Nanobody substitutions against a plant SCP domain-containing protein

The target is an SCP domain-containing protein from Magnoliopsida: MAMAIATITTLNFHLSKGYETNNQMIQQFLEVQNQARKEVDIPPLKWDPKLATYARAYSNQRRGDCNLVHSSGPFGENIFWGQGNKWSVRDAVAQWVQEGVNYHHESNLCSSQDCTHYTQIVWRTTKNVGCAKVICNSGDTFITCEYYPHGNYVGARPY

The starting binder is this nanobody, numbered sequentially like the target: QVQLQESGGGLVQPGGSLRLSCAASGSTSPPAFMGWYRQAPGKQRELVAAIDIFRYPIYADSVKGRFTISRDNAKNTVYLQMNSLKPEDTAVYYCTALLAGYSPEYWGQGTQVTVSS

Modelled complex:
Amino acid sequence: MAMAIATITTLNFHLSKGYETNNQMIQQFLEVQNQARKEVDIPPLKWDPKLATYARAYSNQRRGDCNLVHSSGPFGENIFWGQGNKWSVRDAVAQWVQEGVNYHHESNLCSSQDCTHYTQIVWRTTKNVGCAKVICNSGDTFITCEYYPHGNYVGARPY
Amino acid sequence: QVQLQESGGGLVQPGGSLRLSCAASGSTSPPAFMGWYRQAPGKQRELVAAIDIFRYPIYADSVKGRFTISRDNAKNTVYLQMNSLKPEDTAVYYCTALLAGYSPEYWGQGTQVTVSS
């Protein structure tokens, strides 16, 4: 009884968690970013599996050191590192979007050290995004989003 | 390491045309992005046009329909065709290149474009 219940519960949790992670993770990546874009009246980003494949390959490359270093590809790129394995993709995207409170659109200036995660998210000419999350060998969380066409041209406005 | 050489600037009458060129040397592969910025006296440097390695262009609103950016990946060269030039296009035009999406930008020394009657 107890072993069979634990086995069924473990299997259901694993299957549910696996399925939820794939589809729910995509929705979590898109939902907060596209809400930020709606707030400035630009079209939503669309998920691109090729960008997601690139993001996963790059995130896997970082698993050994988890260093917050950008890839060498031609895409726009947001990266996140968090200590431990409890960071959700929604947490990472929310932190990127929160930079928007320091972005001053009229002057196109950032009142903090960095608004570039936010400005890439709301970049009008960027059409597509693809993202991945990995847990590094250290147990820390690394998340990558790739954007095409690239945003954040120096001196240009996101919208 | 990467060096950018602009050419094609000069003096031109309003309504005229110029074609700027910029060759990137010191890189074994085409830059991920190439583009043009300009700076007029007393103004901040502004993006004019940029083009990625897949040849997707972007333009500042002030030049759309008048300027065309293109690139030759075999020559690591970017071009800016400037038509219907106006006095407000007068500026130093700087070539820029990014080897990757988040690498430091490389800049040329600039070429003067002057539009006056």
């Amino acid at each position: 009884m107890a072993m069979a219940i634990a086995t069924i519960t473990t299997l259901n949790f694993h299957l549910s968690k696996g399925y939820e992670t794939n589809n729910q993770m995509i929705q979590q990546f898109l939902e907060v970013q596209n809400q930020a874009r709606k707030e400035v009246d630009i079209p939503p980003l669309k998920w691109d599996p090729k960008l997601a494949t690139y993001a996963r390959a790059y995130s896997n490359q970082r698993r050994g050191d988890c260093n917050l270093v950008h890839s060498s590809g031609p895409f726009g790129e947001n990266i996140f590192w968090g200590q431990g394995n409890k960071w959700s993709v929604r947490d990472a995207v929310a932190q990127w979007v929160q930079e928007g409170v320091n972005y001053h659109h009229e002057s196109n200036l950032c009142s903090s050290q960095d608004c570039t995660h936010y400005t890439q998210i709301v970049w009008r000419t960027t059409k597509n995004v693809g993202c991945a999350k990995v847990i590094c060998n250290s147990g820390d969380t690394f998340i990558t989003c790739e954007y095409y066409p690239h945003g954040n041209y120096v001196g240009a406005r996101p919208y | 390491q990467v060096q950018l050489q602009e050419s094609g600037g000069g003096l031109v009458q309003p309504g005229g045309s110029l074609r700027l060129s910029c060759a990137a040397s010191g890189s074994t592969s085409p830059p991920a992005f190439m583009g043009w910025y300009r700076q007029a006296p007393g103004k901040q440097r502004e993006l004019v046009a940029a083009i990625d390695i897949f040849r997707y262009p972007i333009y500042a609103d002030s030049v759309k329909g008048r300027f065309t950016i293109s690139r030759d990946n075999a020559k690591n060269t970017v071009y800016l065709q400037m038509n219907s030039l106006k006095p407000e296009d007068t500026a130093v035009y700087y070539c820029t290149a990014l080897l990757a999406g988040y690498s430091p930008e490389y800049w040329g020394q600039g070429t003067q474009v002057t539009v006056s009657s």

Every structure and outcome here is a computer prediction, not a laboratory measurement.

1. Q: What does L98->R, in the binder's CDR3, do to the starting design? A: Predicted affinity is much higher. Leucine has no consistent target contact, while the longer arginine grazes target H150 and Y153. Binder E105 also stops resting on target V154. Arginine may suit these polar aromatic rings, though such light contact hardly explains so large a gain. This becomes the best design so far.

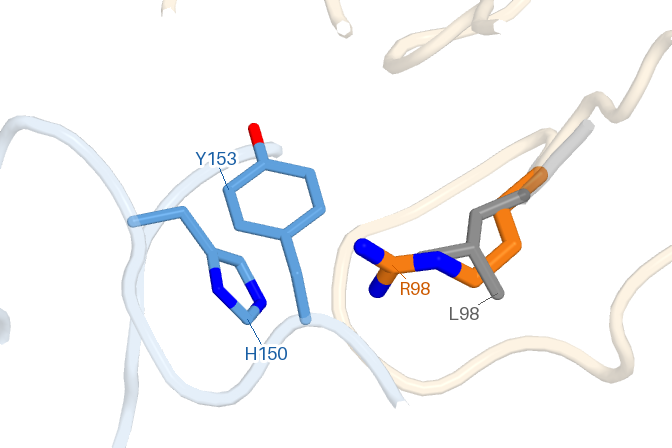
L98->R beside target H150 and Y153, with the old side chain gray, the new one orange and target residues blue. Dashes in these pictures mark polar contacts in a single prediction; the text counts only contacts that most of the models share.

2. Q: How does R98->P fare at the same binder position? A: It gives much lower predicted affinity, and the binder cannot be placed reliably. Proline lacks arginine's reach toward target H150 and Y153, and its ring may distort the base of CDR3. R98 stays.

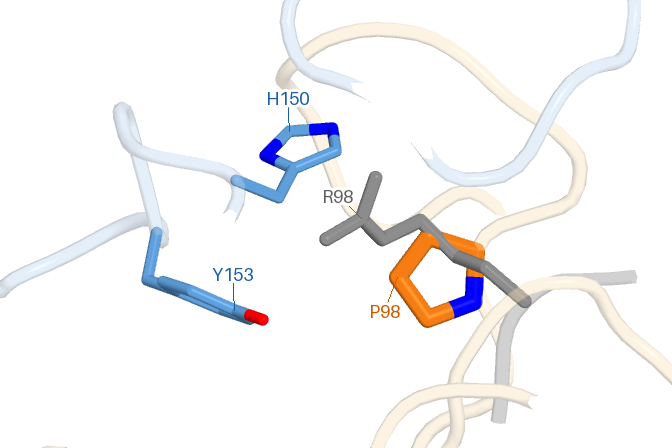
R98->P with target H150 and Y153.

3. Q: What follows from the binder substitutions Y56->F in CDR2 and Y102->S in CDR3? A: Predicted affinity is lower. F56 lies against target P149, as tyrosine does. S102 still touches target H70 but gives up tyrosine's packing and backbone hydrogen bond with target E77. That loss is a plausible cause, although neither substitution is tested alone. Both are dropped.

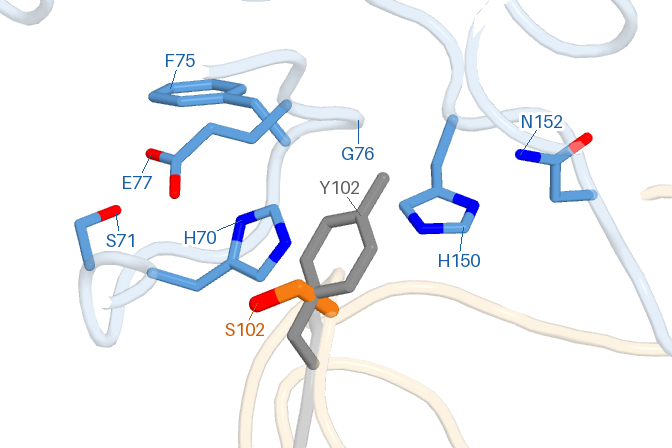
Y102->S among target residues including H70, G76 and E77.

4. Q: What if the binder takes D52->E in CDR2 together with R98->P and G101->K in CDR3? A: The variant's predicted affinity is far lower, with no dependable pose. In the best design so far, D52 hydrogen-bonds to target Y148, and G101 pairs backbone to backbone with target G73. R98->P is damaging enough alone, so this rejected variant says little about the other two.

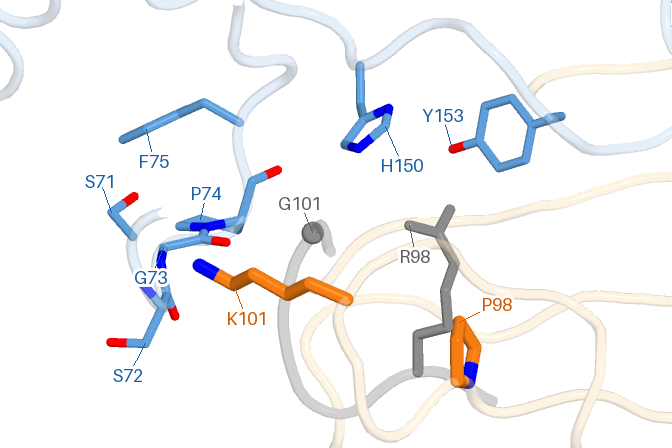
G101->K and R98->P laid onto the earlier pose, near target G73, P74, H150 and Y153.

5. Q: What is the effect of R98->M on the binder? A: Predicted affinity comes out lower. Methionine keeps none of arginine's light contact with target H150 and Y153, while binder E105 returns to target V154. Since methionine is also long and flexible, arginine's charged tip may be what counts. R98 is retained.

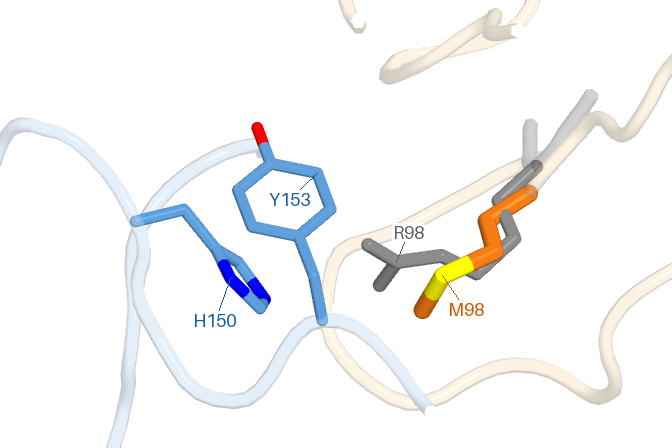
R98->M near target H150 and Y153.

6. Q: How do A50->G, D52->Y and Y56->K act together in the binder's CDR2? A: They leave predicted affinity much lower and the binder's position uncertain. The original residues supply a methyl group against target Y153, a hydrogen bond to target Y148 and a ring against target P149. All three change at once, so the cost cannot be divided among them. None is kept.

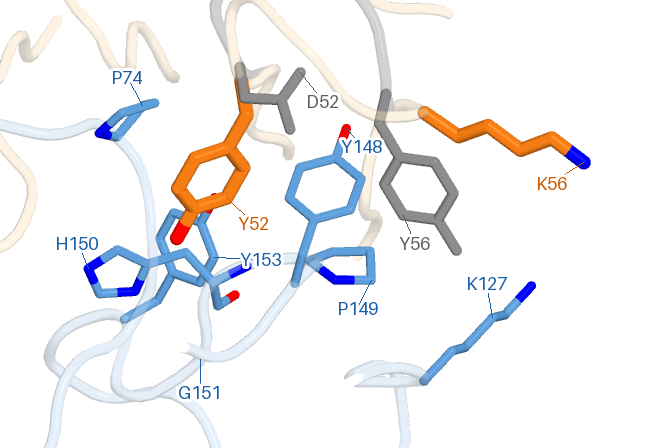
D52->Y and Y56->K laid onto the earlier pose, near target Y148, P149 and Y153.

7. Q: What happens with Y102->D in the binder? A: The result is lower predicted affinity. Aspartate touches and hydrogen-bonds to target H70, but it loses tyrosine's hold on target E77 and puts a negative charge near that glutamate. These costs probably outweigh the changes elsewhere: binder F54 reaches target F75, binder E105 meets target V154, and binder K64 is no longer near the like-charged target R124. Y102 stays.

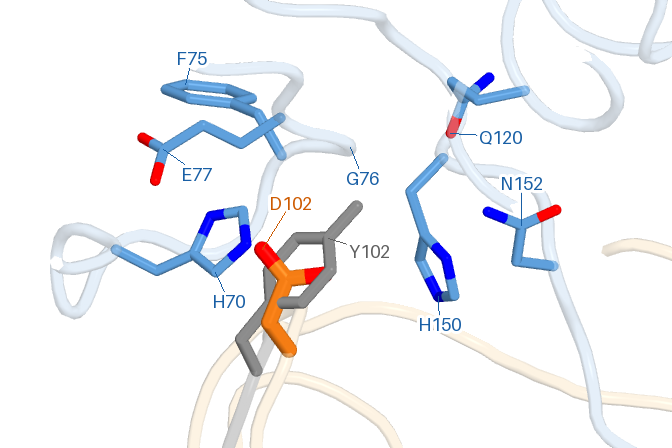
Y102->D with target residues including H70 and E77.

8. Q: What comes of combining F33->H in the binder's CDR1 with G101->P and Y102->N in CDR3? A: Predicted affinity is higher. H33 loses phenylalanine's contact with target P74, but still lies against target H150 and Y153 and adds a hydrogen bond to H150. P101 trades glycine's backbone bond to target G73 for packing against P74 and H150. N102 retains only the contact with target H70. Elsewhere, binder F54 gains target F75 and binder L47 leaves Y153. The new bond and a stiffer CDR3 may both help, but no substitution can be credited separately. All three enter the best design so far.

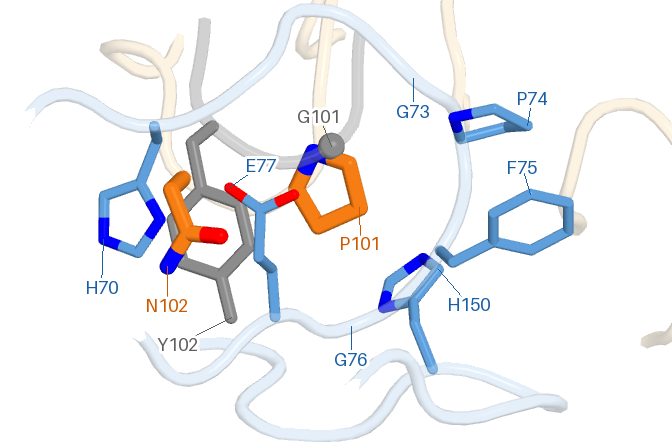
Y102->N and G101->P near target H70, G73, P74, E77 and H150.

9. Q: How does the binder respond to A32->G in CDR1 and D52->L in CDR2? A: Its predicted affinity is far lower, and no trustworthy pose emerges. Glycine removes the methyl group that touches target P74, and leucine's side chain cannot make aspartate's hydrogen bond to target Y148. Either could matter, and both are discarded.

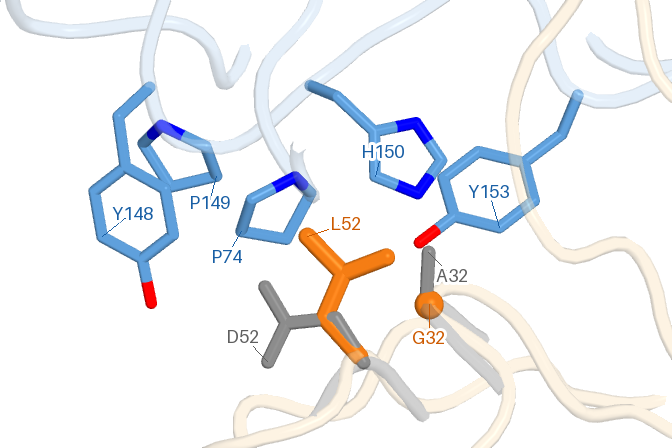
D52->L and A32->G laid onto the earlier pose, near target P74 and Y148.

10. Q: What do Y56->L and N102->Y do as a pair in the binder? A: Much lower affinity is predicted. L56 still touches target P149, while Y102 adds packing against target G76 and E77 and a hydrogen bond to the E77 backbone. The contacts alone do not explain the drop, but the binder shifts on the target, perhaps because leucine seats less well than a flat ring on P149. The pair is not adopted.

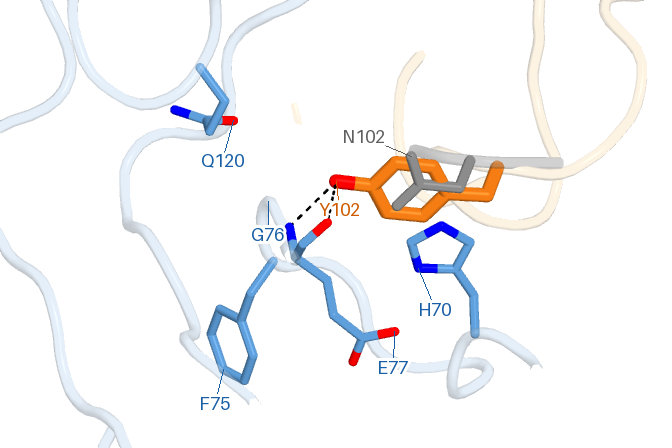
N102->Y near target H70, G76 and E77.

11. Q: What about A50->L, D52->N and F54->Y, all in the binder's CDR2? A: Predicted affinity is again much lower, without a credible pose. Leucine adds bulk where alanine meets target Y153, and asparagine removes the charge from the partner of target Y148. Tyrosine adds a hydroxyl to a ring lying against target P74, F75 and Y148. Any of these could upset the fit, and none goes forward.

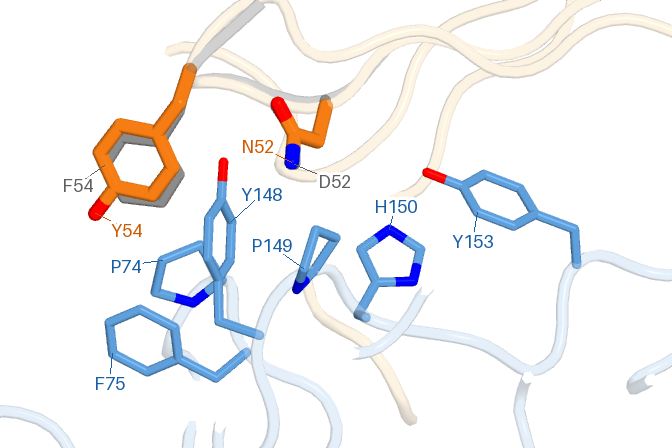
F54->Y and D52->N laid onto the earlier pose, near target P74, F75 and Y148.

12. Q: How does E105->F, in the binder's CDR3, turn out? A: It makes predicted affinity much lower. Glutamate only brushes target V154, whereas phenylalanine packs against it, so the contacts do not account for the loss. The bulky ring may disturb the loop's shape. E105 stays.

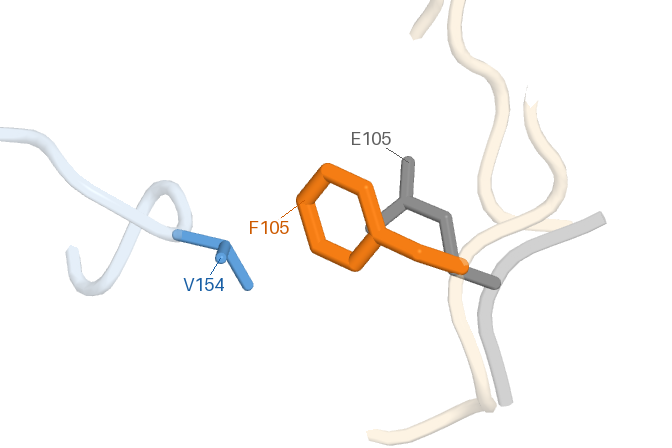
E105->F beside target V154.

13. Q: What if the binder carries both D52->G and E105->F? A: Predicted affinity is far lower than for the best design so far. Glycine has no side chain to bond with target Y148, and the phenylalanine near target V154 is already costly alone. This time the pose also becomes uncertain, suggesting that D52 helps seat the binder. Neither substitution is kept.

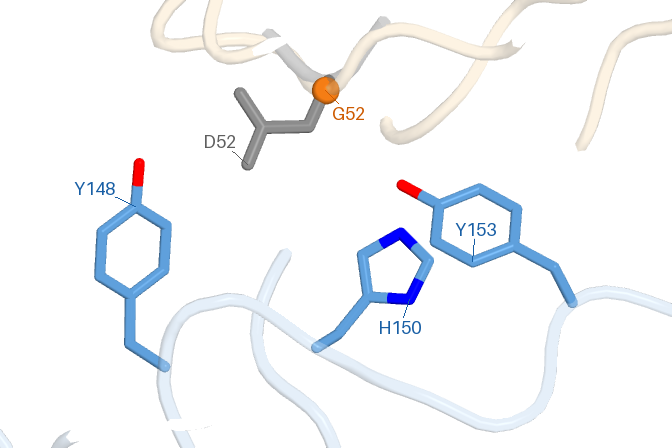
D52->G laid onto the earlier pose, near target Y148, H150 and Y153.

14. Q: Where do D52->V, F54->V and N102->Y leave the binder? A: They leave it with much lower predicted affinity and no reliable placement. V52 cannot make the side-chain bond to target Y148, and V54 is much smaller than the ring spanning target P74, F75 and Y148. The effect of tyrosine near target H70 cannot be separated from these changes. The variant is set aside.

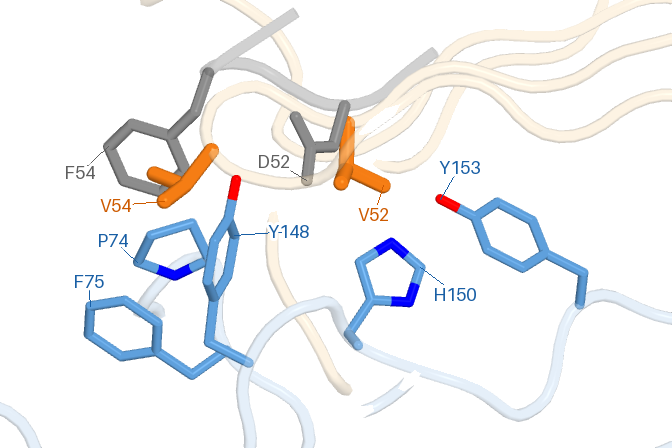
F54->V and D52->V laid onto the earlier pose, near target P74, F75 and Y148.

15. Q: What results from A32->G with P101->S in the binder? A: Affinity is predicted to be far lower. G32 loses target P74. S101 replaces proline's packing against target P74 and H150 with hydrogen bonds to the backbone of target G73, P74 and F75. Binder L47 and D52 also gain packing against target Y153 and Y148, respectively. The additions apparently fail to offset lost packing around P74 or greater loop flexibility. A32 and P101 remain.

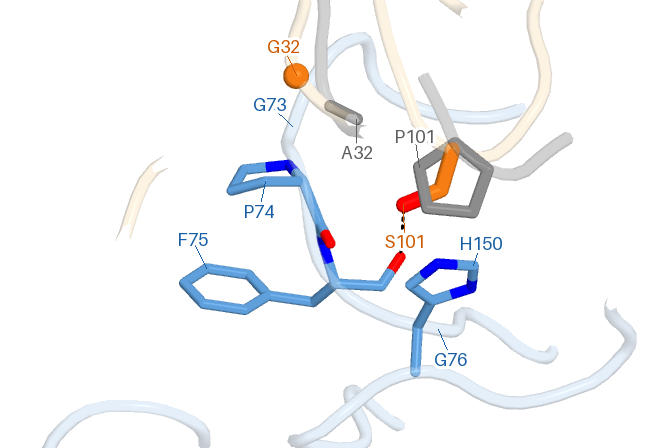
P101->S and A32->G near target G73, P74, F75 and H150.

16. Q: How do the binder substitutions H33->E in CDR1 and D52->L and I53->L in CDR2 perform? A: Predicted affinity ends up much lower, with the pose unresolved. Glutamate removes the ring lying against target H150 and Y153, L52 cannot bond to target Y148, and L53 reshapes a side chain touching target P74. Their separate effects are unknown, and all are rejected.

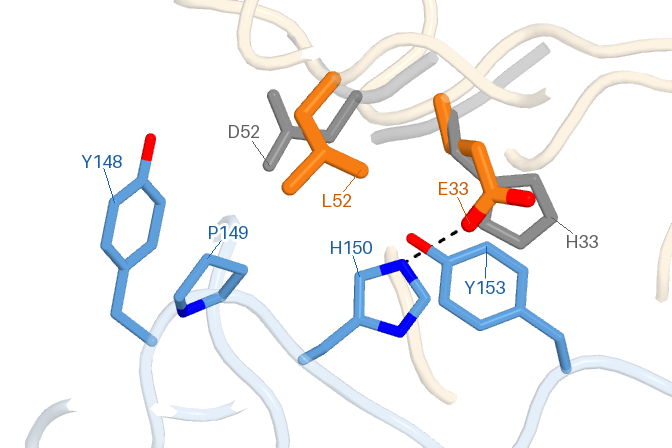
D52->L and H33->E near target Y148, H150 and Y153.

17. Q: What does P101->F do on its own in the binder? A: It yields far lower predicted affinity and no convincing pose. Proline fits against target P74 and H150 while restraining CDR3. Phenylalanine gives up that restraint and is probably too large for the space. P101 stays.

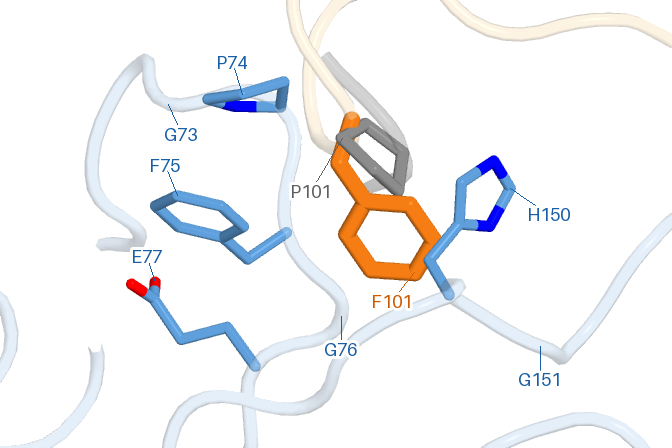
P101->F among target residues including G73, P74 and H150.

18. Q: What is the outcome of N102->Y with E105->P in the binder? A: Predicted affinity is higher. Y102 keeps the contact with target H70, adds packing against target G76 and E77, and hydrogen-bonds to the E77 backbone. P105 has no lasting target contact, where glutamate grazes V154, and binder D52 loses its bond to target Y148. Tyrosine's reach and proline's stiffening of the loop may both contribute, though neither is isolated. Both are kept.

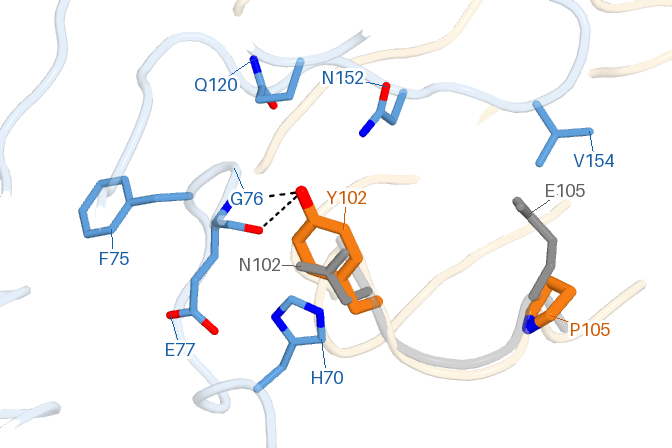
N102->Y and E105->P near target H70, G76, E77 and V154.

That variant is the best overall, with a confidently modelled interface and much higher predicted affinity than the start. Its net substitutions are F33->H, L98->R, G101->P and E105->P, giving this sequence: QVQLQESGGGLVQPGGSLRLSCAASGSTSPPAHMGWYRQAPGKQRELVAAIDIFRYPIYADSVKGRFTISRDNAKNTVYLQMNSLKPEDTAVYYCTARLAPYSPPYWGQGTQVTVSS

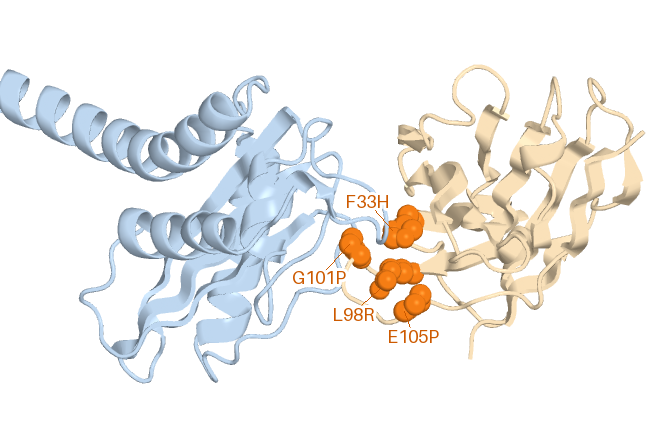
The final complex, with the target pale blue, the binder pale orange and side chains that differ from the start as orange spheres.

The predictions favor a binder that covers two mostly looped stretches of the target, H70 to E77 and Y148 to A156. Target P74 is surrounded by largely nonpolar side chains: binder A32, I53, F54 and P101. Target H150 and Y153 suit a polar ring at binder position 33, with binder A50 and I58 also against Y153. Binder Y56 lies on target P149 and T125, and binder Y102 spans target H70, G76 and E77. In the framework, binder Y37 bonds to the backbone of target V154 and binder L47 touches target A156, though neither is varied.

Within CDR3, the predictions favor arginine at 98 over leucine, methionine or proline, and the best combination has prolines at 101 and 105. Binder D52 seems worth keeping even though its bond to target Y148 is absent at the end: every variant replacing it loses a reliable pose, although each carries other substitutions too. The predictions argue against phenylalanine at binder 101 or 105, aspartate at binder 102 beside target E77, and combinations that strip packing from target P74. Extra contacts alone do not ensure higher predicted affinity.